# Recognition of a sigma-70 region 2 protein by a helical minibinder

The starting design is an 84-residue minibinder with three helices, set against an RNA polymerase sigma-70 region 2 domain-containing protein from Niastella vici. Every structure and every effect on binding described here comes from computation rather than experiment.

Target sequence: MDLTDEIYMKEVQNGRLEAMAVLFDRYQVRMYNYFFKLSFDASQSEDLTQQLFIRALHYRNSFRPEQGHVKTWLYRMAVNLHIDHMKRQAKYRMTVMPLDDVHGEVVEMTTSNFTEAVGFVTHHFGNNLD

Starting binder sequence: MLDFRDFRFEGLSPEMREALGDDLEEVVRRAEAFPGVDREEIVEVLLRFLERIKNAEDPEKRAIYLLKLKIFLWRLKRLFRRAA

Structure prediction before any mutation:
């Protein structure tokens, strides 16, 4: 039986933190697509999706059911995460004025890059479990 | 070589087994389909996550490890989908 998002979020707030995994399964594609439409960068969009759900777990007690649905709360958090990311990039640019930003490298997934991408992701998570 | 066909998620709660579902087996199977992919390294990282989840000091750390594991599996599944 599929319970509502609000029931799972209430479980998270009550200490059943594993229930956030259900919300991740329900929203991961939608959140990825949201971030991808803003940047057109697959790797960044995957990273922001990860940050979103870690942040949602951390700030779980900020959800108020009288203020709306879990979906709305997650999208609001995604908007704020995107804004924070843009502020970090703007702050970095003000500190450093590199011409390389206009020639920034775009990494697209190709057949020859596939095994490298899998290896990079695997090494990243293996080296950053904590 | 580790064989995930015999892996039974020992030491995981039923809630954790439900959260992980078939994703562990799916990722391992797909890694076998791609000879350039280091399947053994993937399995080792999966087992290290599972050990961290089993031995987590507090519920928040356990949930963070679970989410990171799910995200790792999700990123691999996306890469495998693009290659297919």
């Amino acid at each position: 039986m599929d319970l509502t998002d609000e029931i799972y979020m209430k479980e998270v707030q009550n200490g059943r933190l594993e229930a956030m995994a259900v919300l991740f399964d329900r929203y991961q594609v939608r959140m990825y697509n949201y971030f991808f439409k803003l940047s057109f960068d697959a790797s960044q969009s995957e990273d922001l999706t990860q940050q979103l759900f870690i942040r949602a777990l951390h700030y779980r007690n900020s959800f108020r059911p009288e203020q709306g649905h879990v979906k709305t709360w997650l999208y609001r958090m995604a908007v704020n995460l995107h804004i924070d990311h843009m502020k970090r990039q703007a702050k970095y640019r003000m500190t450093v004025m590199p011409l390389d930003d206009v020639h920034g490298e775009v990494v697209e997934m190709t057949t020859s890059n596939f095994t490298e991408a899998v290896g990079f992701v695997t090494h990243h998570f293996g080296n950053n479990l904590d | 070589m580790l064989d995930f066909r015999d892996f039974r998620f020992e030491g995981l709660s039923p809630e954790m087994r439900e959260a992980l579902g078939d994703d562990l087996e799916e990722v391992v199977r797909r890694a076998e389909a791609f000879p350039g992919v280091d399947r053994e390294e993937i399995v080792e990282v999966l087992l290290r996550f599972l050990e961290r989840i089993k031995n987590a000091e507090d519920p928040e750390k356990r949930a963070i490890y679970l989410l990171k594991l799910k995200i790792f599996l999700w990123r691999l599944k996306r890469l495998f989908r693009r290659a297919a």

The binder's third helix supplies most of the contacts. Its Ala63, Leu67 and Ile71 cover a hydrophobic surface that includes target Leu17, Phe24, Phe53 and Leu57, while Trp74 lies against target Phe24, Gln28 and Tyr32. Binder Lys70 forms a salt bridge with target Asp25, and binder Arg75 and Arg78 both pair with target Glu46. The binder's second helix and the loop before it, together with Phe72 and Leu79, meet the target's C-terminal segment around Phe114 to Asp130.

Each mutant carries replacements in the binder and is compared with the incumbent, the best design up to that point.

## Tyr65Ala/Lys77Gln

After Tyr65Ala/Lys77Gln, the predicted affinity for the target is about the same, and the starting design remains the incumbent. Alanine gives up the tyrosine's hydrogen bond to target Asp130, while position 77 has no steady contact as either residue. Binder Glu60 also loses its salt bridge to target Arg60. Neither polar link appears essential.

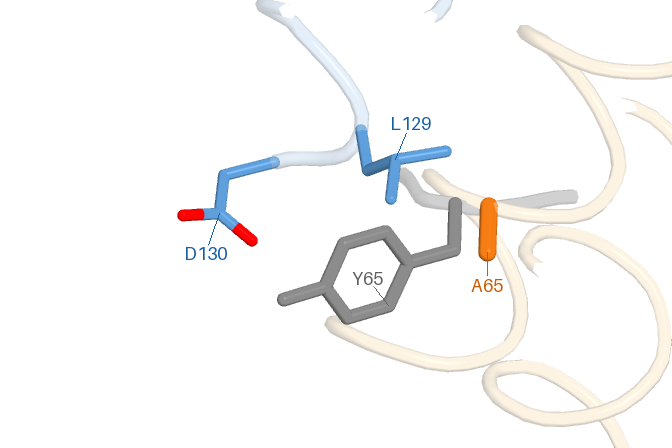
Tyr65Ala beside target Leu129 and Asp130, with the old side chain in gray, the new one in orange and target residues in blue. Throughout, dashed lines are the polar contacts of just the one model drawn; the discussion ignores those that don't recur across predictions.

## Ala63Gly/Leu79Asp

Consider Ala63Gly/Leu79Asp. Relative to the incumbent, the predicted affinity is lowered, and the mutant is set aside. Glycine lacks the methyl group that rested on target Leu17 and Leu57. Aspartate keeps contact with target Ala117 and Val118 but leaves Met109 and Phe114, and it brings a negative charge close to Glu46. Lost packing and charge repulsion could both contribute.

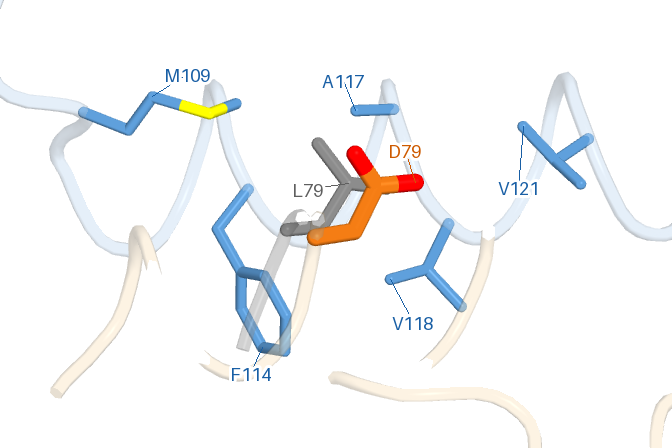
Leu79Asp with target Met109, Phe114, Ala117, Val118 and Val121.

## Met16Glu/Leu79Ile

The modelled interface of Met16Glu/Leu79Ile is likely about as good as that of the incumbent, which stays. Glutamate only grazes target Glu18, where methionine packed. Isoleucine retains target Phe114, Ala117 and Val118 and trades Met109 for Val121, so this patch seems to accommodate either branched hydrocarbon.

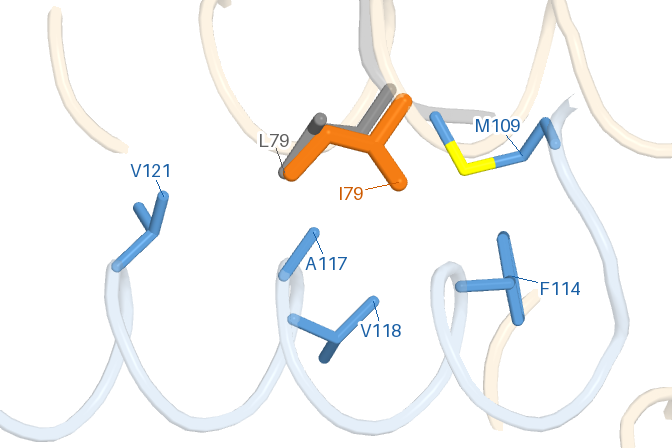
Leu79Ile with target Met109, Phe114, Ala117, Val118 and Val121.

## Phe34Tyr/Pro59Val

If Phe34Tyr/Pro59Val is engineered into the binder, the target is expected to find it an essentially unchanged partner, so neither replacement is kept. Tyrosine rests on target Phe114 as phenylalanine did. Valine packs on target Leu17, which proline scarcely reached, but binder Met16 and Glu60 lose contacts. The small gain and the losses may cancel.

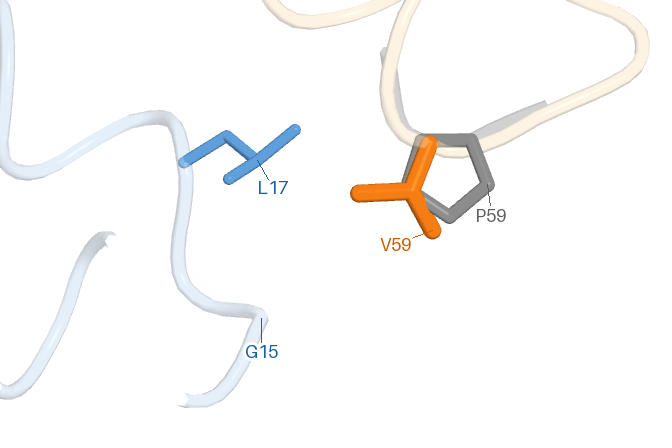
Pro59Val near target Gly15 and Leu17.

## Glu41Leu/Trp74Tyr

After Glu41Leu/Trp74Tyr, the computed affinity is lower, and the incumbent stands. Tryptophan spanned target Phe24, Gln28, Tyr32, Glu46 and Thr49 and hydrogen-bonded to Gln28, whereas tyrosine retains only packing on Gln28. Leucine exchanges the glutamate's contact with target Thr122 and hydrogen bond to His123 for packing on Val118. The pose shifts, and poorer coverage of the target's aromatic residues is one plausible cost.

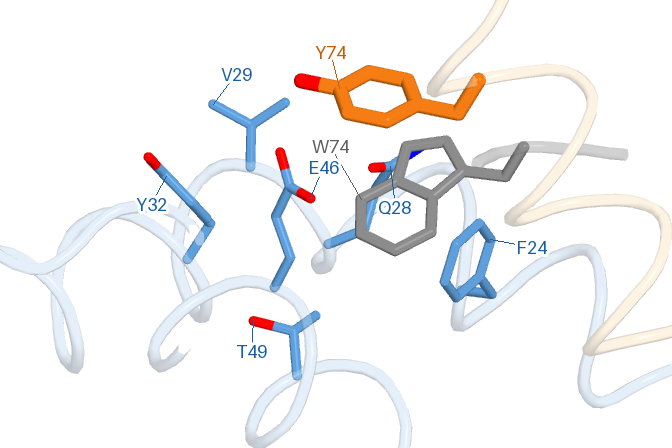
Trp74Tyr with target Phe24, Gln28, Val29, Tyr32, Glu46 and Thr49.

## Arg48Met/Arg75Ile

Consider Arg48Met/Arg75Ile. Its predicted affinity falls far below the incumbent's, and it is discarded. The mutant cannot be placed on the target reliably, so only the old contacts are informative. Binder Arg48 hydrogen-bonded to the backbone of target Gly126, and binder Arg75 paired with target Glu46 while lying along Val121 and Phe125. Neither hydrophobic substitute can supply such polar interactions, though the two effects cannot be separated.

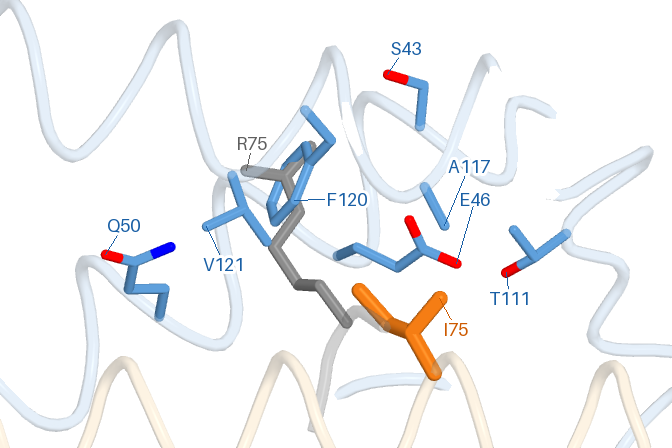
Arg75Ile with target residues including Ser43, Glu46, Gln50 and Val121.

## Glu60Tyr/Leu79Arg

The predicted interface of Glu60Tyr/Leu79Arg is likely better than the incumbent's, and this mutant takes its place. Tyrosine trades the salt bridge with target Arg60 for packing on Leu17 and Leu57 and a hydrogen bond to His58. Arginine's long aliphatic stem lies on target Phe114, Ala117, Val118 and Val121, while its charged tip pairs with Glu46, the carboxylate that presumably repelled Asp79. Both replacements suit their surroundings, and either could account for the gain.

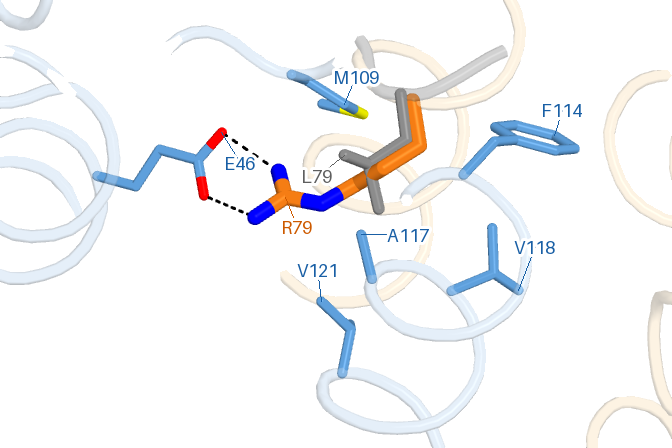
Leu79Arg with target Glu46, Met109, Phe114, Ala117, Val118 and Val121.

## Pro59Asp/Lys68Arg

With Pro59Asp/Lys68Arg built in, the binder is expected to be a looser partner for the target, and the pair is dropped. Aspartate, like proline, hardly reaches target Leu17. Arginine packs on target Ile54, which lysine only brushed, but the pose moves and binder Glu41 and Ile42 come away from target Thr122. The local contacts do not explain the decline.

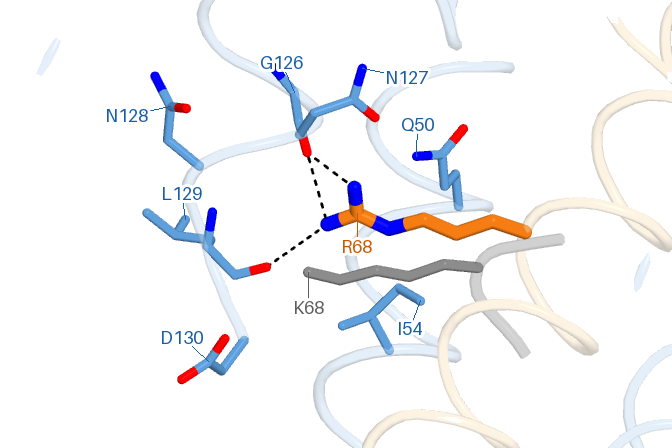
Lys68Arg with target Gln50, Ile54 and the stretch from Gly126 to Asp130.

## Arg48Met/Phe80Val

After Arg48Met/Phe80Val, the predicted affinity is much lower, and the incumbent holds. Methionine packs on target Phe125, in place of the arginine's contact with Leu129 and hydrogen bond to the Gly126 backbone. Valine loses the phenylalanine's hold on target Phe114 and Val118, and the pose shifts. Two steep predicted losses now share Arg48Met, which casts suspicion on it, although each involves a second replacement.

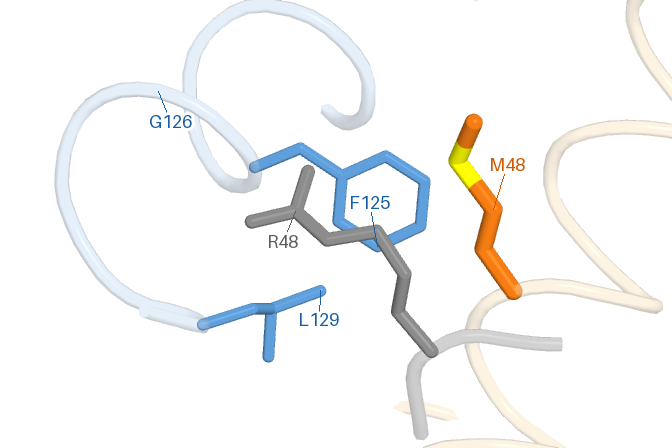
Arg48Met beside target Phe125, Gly126 and Leu129.

## Leu12Phe/Met16Val

Consider Leu12Phe/Met16Val. The computed affinity is raised relative to the incumbent, and both replacements are carried forward. Leucine had no steady contact, but phenylalanine packs on target Glu18, and valine keeps the contact that methionine made with that residue. Binder Glu15 now packs on and hydrogen-bonds to target Tyr8, and binder Leu66 reaches target Ala21. The pair probably seats the first helix more closely.

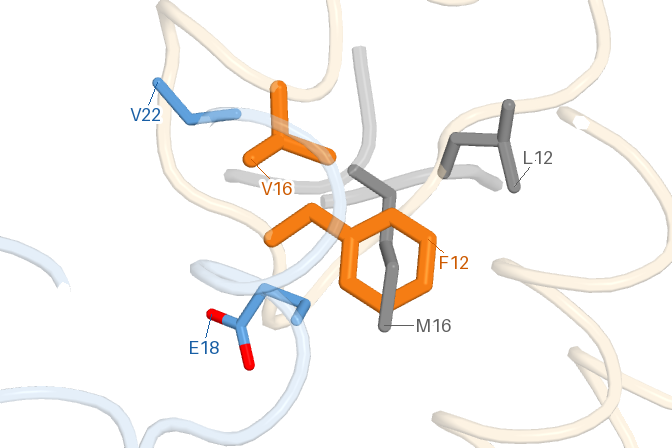
Leu12Phe/Met16Val near target Glu18 and Val22, with the old binder laid onto the new pose.

## Glu15Trp/Phe72Leu

The modelled interface of Glu15Trp/Phe72Leu is likely far worse than the incumbent's, so it is not retained. Tryptophan packs on target Tyr8, Glu18 and Ala19 but forfeits the hydrogen bond to Tyr8. Leucine keeps target Val121 while losing Thr122 and Phe125. The pose shifts and binder Phe12 leaves target Glu18. Added bulk at one site and reduced bulk at the other may both disturb the fit.

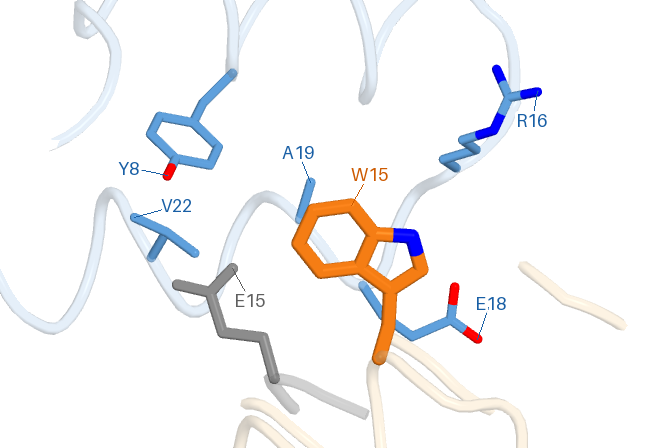
Glu15Trp with target Tyr8, Arg16, Glu18, Ala19 and Val22, the old binder superposed on the new pose.

## Ile71Gly/Trp74Phe

If Ile71Gly/Trp74Phe is introduced, the target is predicted to find the binder a tighter partner, and this mutant becomes the incumbent. Glycine all but abandons the isoleucine's contacts with target Phe24, Gln50 and Phe125. Phenylalanine loses the hydrogen bond to target Gln28 yet packs on Phe24, Gln28, Val29 and Tyr32.

The pose shifts: the backbone of binder Lys68 hydrogen-bonds to target Gln50, and binder Ala63 and Leu67 regain target Leu57 and Met20, respectively. Binder Phe34, Glu41 and Arg48 lose contacts with the C-terminal segment, so the Arg48 hydrogen bond is dispensable in this arrangement. Smaller side chains may let the third helix settle closer. Tyr74 fared differently, but it carried a hydroxyl group and had Ile71 and Leu41 for company.

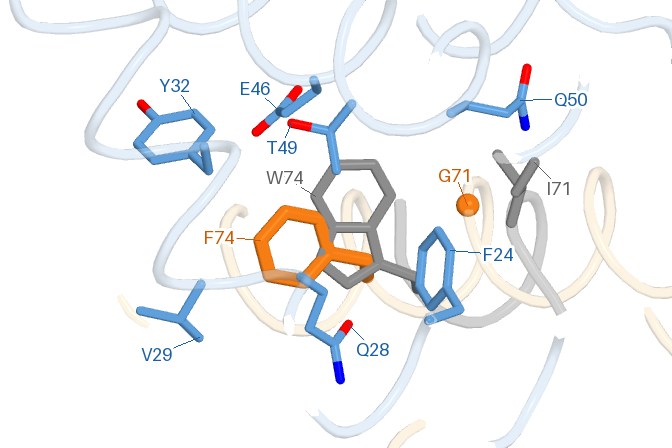
Ile71Gly/Trp74Phe with target Phe24, Gln28, Val29, Tyr32, Glu46, Thr49 and Gln50.

## Asp6Ala/Lys54Arg

After Asp6Ala/Lys54Arg, the predicted affinity is about the same, and the incumbent is kept. Binder position 6 lies in a loop and position 54 in the second helix, and neither engages the target steadily before or after. The pose moves without evident benefit.

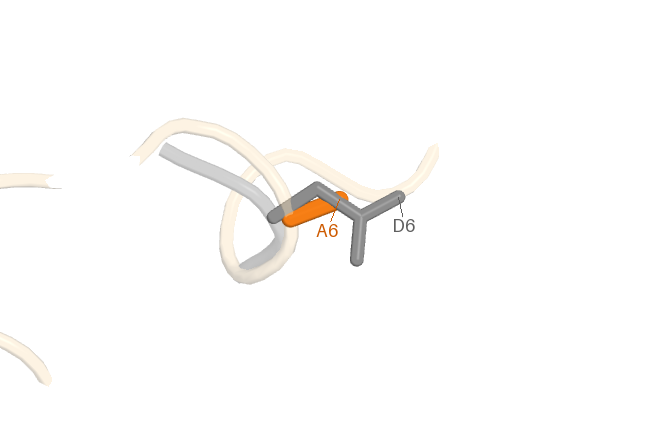
Asp6Ala, with the old binder laid onto the new pose and no target residue near enough to draw.

## Phe34Tyr/Asp38Asn

Consider Phe34Tyr/Asp38Asn. The computed affinity is neither clearly raised nor lowered, leaving the incumbent in place. Both binder positions belong to a loop that now sits off the target, and neither new residue establishes a contact. The added hydroxyl and the removed charge apparently have little to act on.

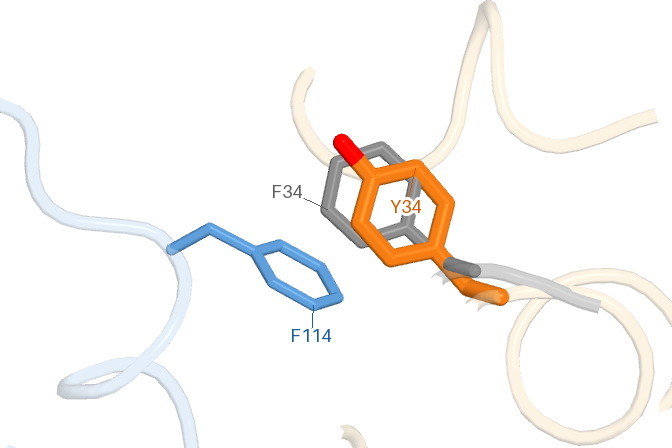
Phe34Tyr near target Phe114.

## Asp23Gln/Lys77Arg

The predicted interface of Asp23Gln/Lys77Arg is likely on a par with the incumbent's, and the pair is not adopted. Glutamine turns a like-charge encounter with target Asp25 into a hydrogen bond, and arginine just reaches target Gln28, where lysine had no steady partner. However, the pose shifts and the backbone of binder Lys68 loses target Gln50, perhaps offsetting the relief.

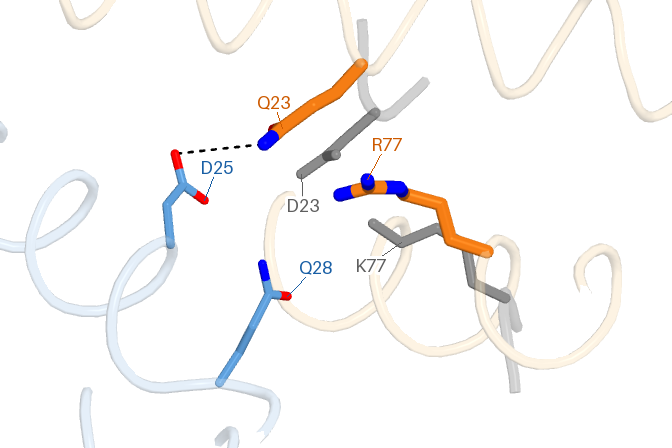
Asp23Gln/Lys77Arg beside target Asp25 and Gln28.

## Ile42Met/Lys70Phe

With Ile42Met/Lys70Phe, the target is expected to find the binder a looser partner, so the incumbent stays. Position 42 merely skims the target as either residue. Phenylalanine preserves the lysine's packing on target Ala21 and Phe24, but puts a neutral ring against Asp25 where there was a salt bridge. Binder Phe74 also loses target Phe24, and the hydrogen bonds to target Tyr8 and Gln50 disappear. The missing positive charge is a reasonable suspect.

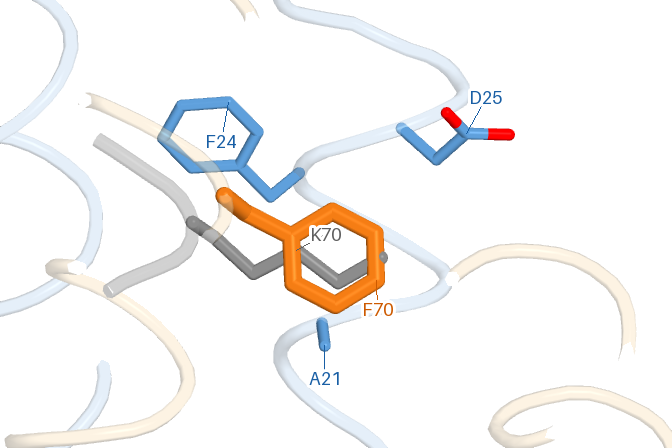
Lys70Phe with target Ala21, Phe24 and Asp25.

## Ser13Lys/Gly36Pro

After Ser13Lys/Gly36Pro, the modelled affinity is lower, and the mutant is set aside. Serine lay at the fringe of target Arg16 and Glu18, while Lys13, Gly36 and Pro36 have no steady contacts. The pose shifts, and despite new salt bridges elsewhere, binder Phe12 and Glu15 lose target Glu18 and Tyr8. An indirect effect on loop shape is plausible, since proline restricts a backbone that glycine leaves free.

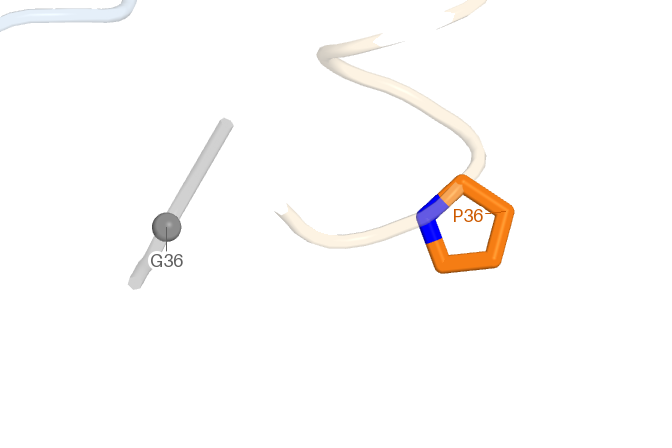
Gly36Pro, with the old binder superposed on the new pose and no target residue within drawing range.

## Tyr60Glu/Lys68Arg

Consider Tyr60Glu/Lys68Arg. The predicted affinity is about level with that of the incumbent, which is retained. Glutamate gives up the tyrosine's packing on target Leu17 and Leu57 and its hydrogen bond to His58. In a shifted pose, arginine keeps packing on target Gln50 and swaps Ile54 for Phe125, while the backbone hydrogen bond to Gln50 is lost. The contacts do not explain the tie, but Tyr60 appears replaceable in this setting.

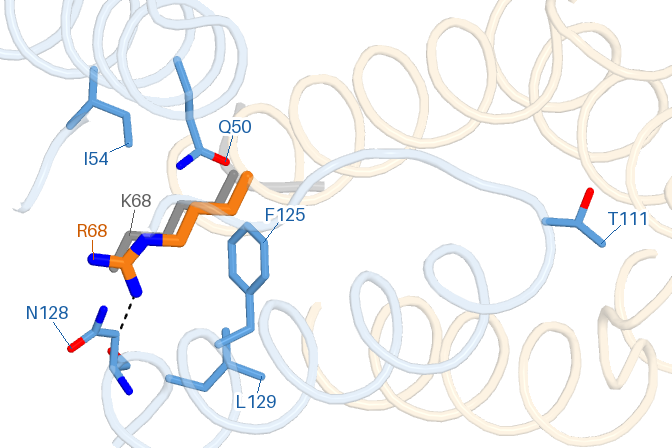
Lys68Arg with target Gln50, Ile54, Thr111, Phe125, Asn128 and Leu129.

## The resulting design

The best design overall carries Leu12Phe/Met16Val/Glu60Tyr/Ile71Gly/Trp74Phe/Leu79Arg. Its predicted binding is far better than that of the starting design, and its interface is modelled with confidence.

Final binder sequence: MLDFRDFRFEGFSPEVREALGDDLEEVVRRAEAFPGVDREEIVEVLLRFLERIKNAEDPYKRAIYLLKLKGFLFRLKRRFRRAA

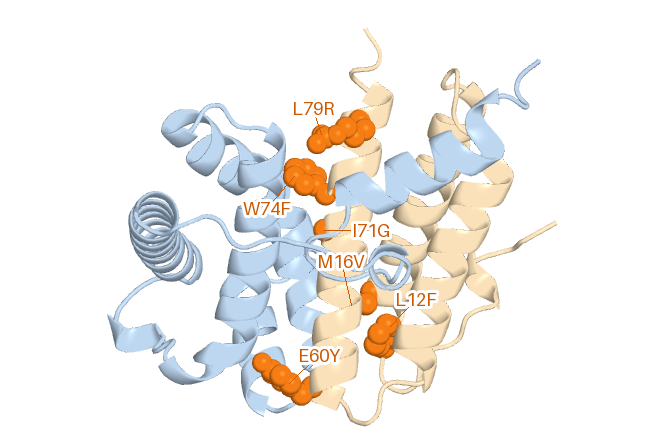
The whole final complex, with the target in pale blue, the binder in pale orange and side chains that differ from the start as orange spheres.

## What the target wants from a binder

The predictions favor an interface carried by the third helix. At one end, binder Ala63, Ile64 and Leu67 present hydrophobic side chains to target Leu17, Met20, Phe53, Ile54 and Leu57, with Tyr60 a compatible but apparently optional extension. In the middle, glycine at 71 together with phenylalanine at 74 is preferred, placing a nonpolar ring against target Phe24, Val29 and Tyr32. Binder Phe72 supplies another ring, against target Phe114 and Ala117.

The target's acidic residues favor long, positively charged partners: binder Lys70 for Asp25, and binder Arg75, Arg78 and Arg79 around Glu46, with Arg75 also reaching Asp47. Away from the third helix, binder Phe12 and Val16 pack on target Glu18, and a polar side chain at 15 hydrogen-bonds to target Tyr8.

The predictions discourage an acid at binder position 79, hydrophobic substitutes for the basic residues at 48, 70 and 75, and tryptophan at 15 combined with leucine at 72. They also advise care with the loops at 13 and 36, which can matter without gripping the target. Because every replacement is tested in a pair, these preferences are firmest for the combinations described.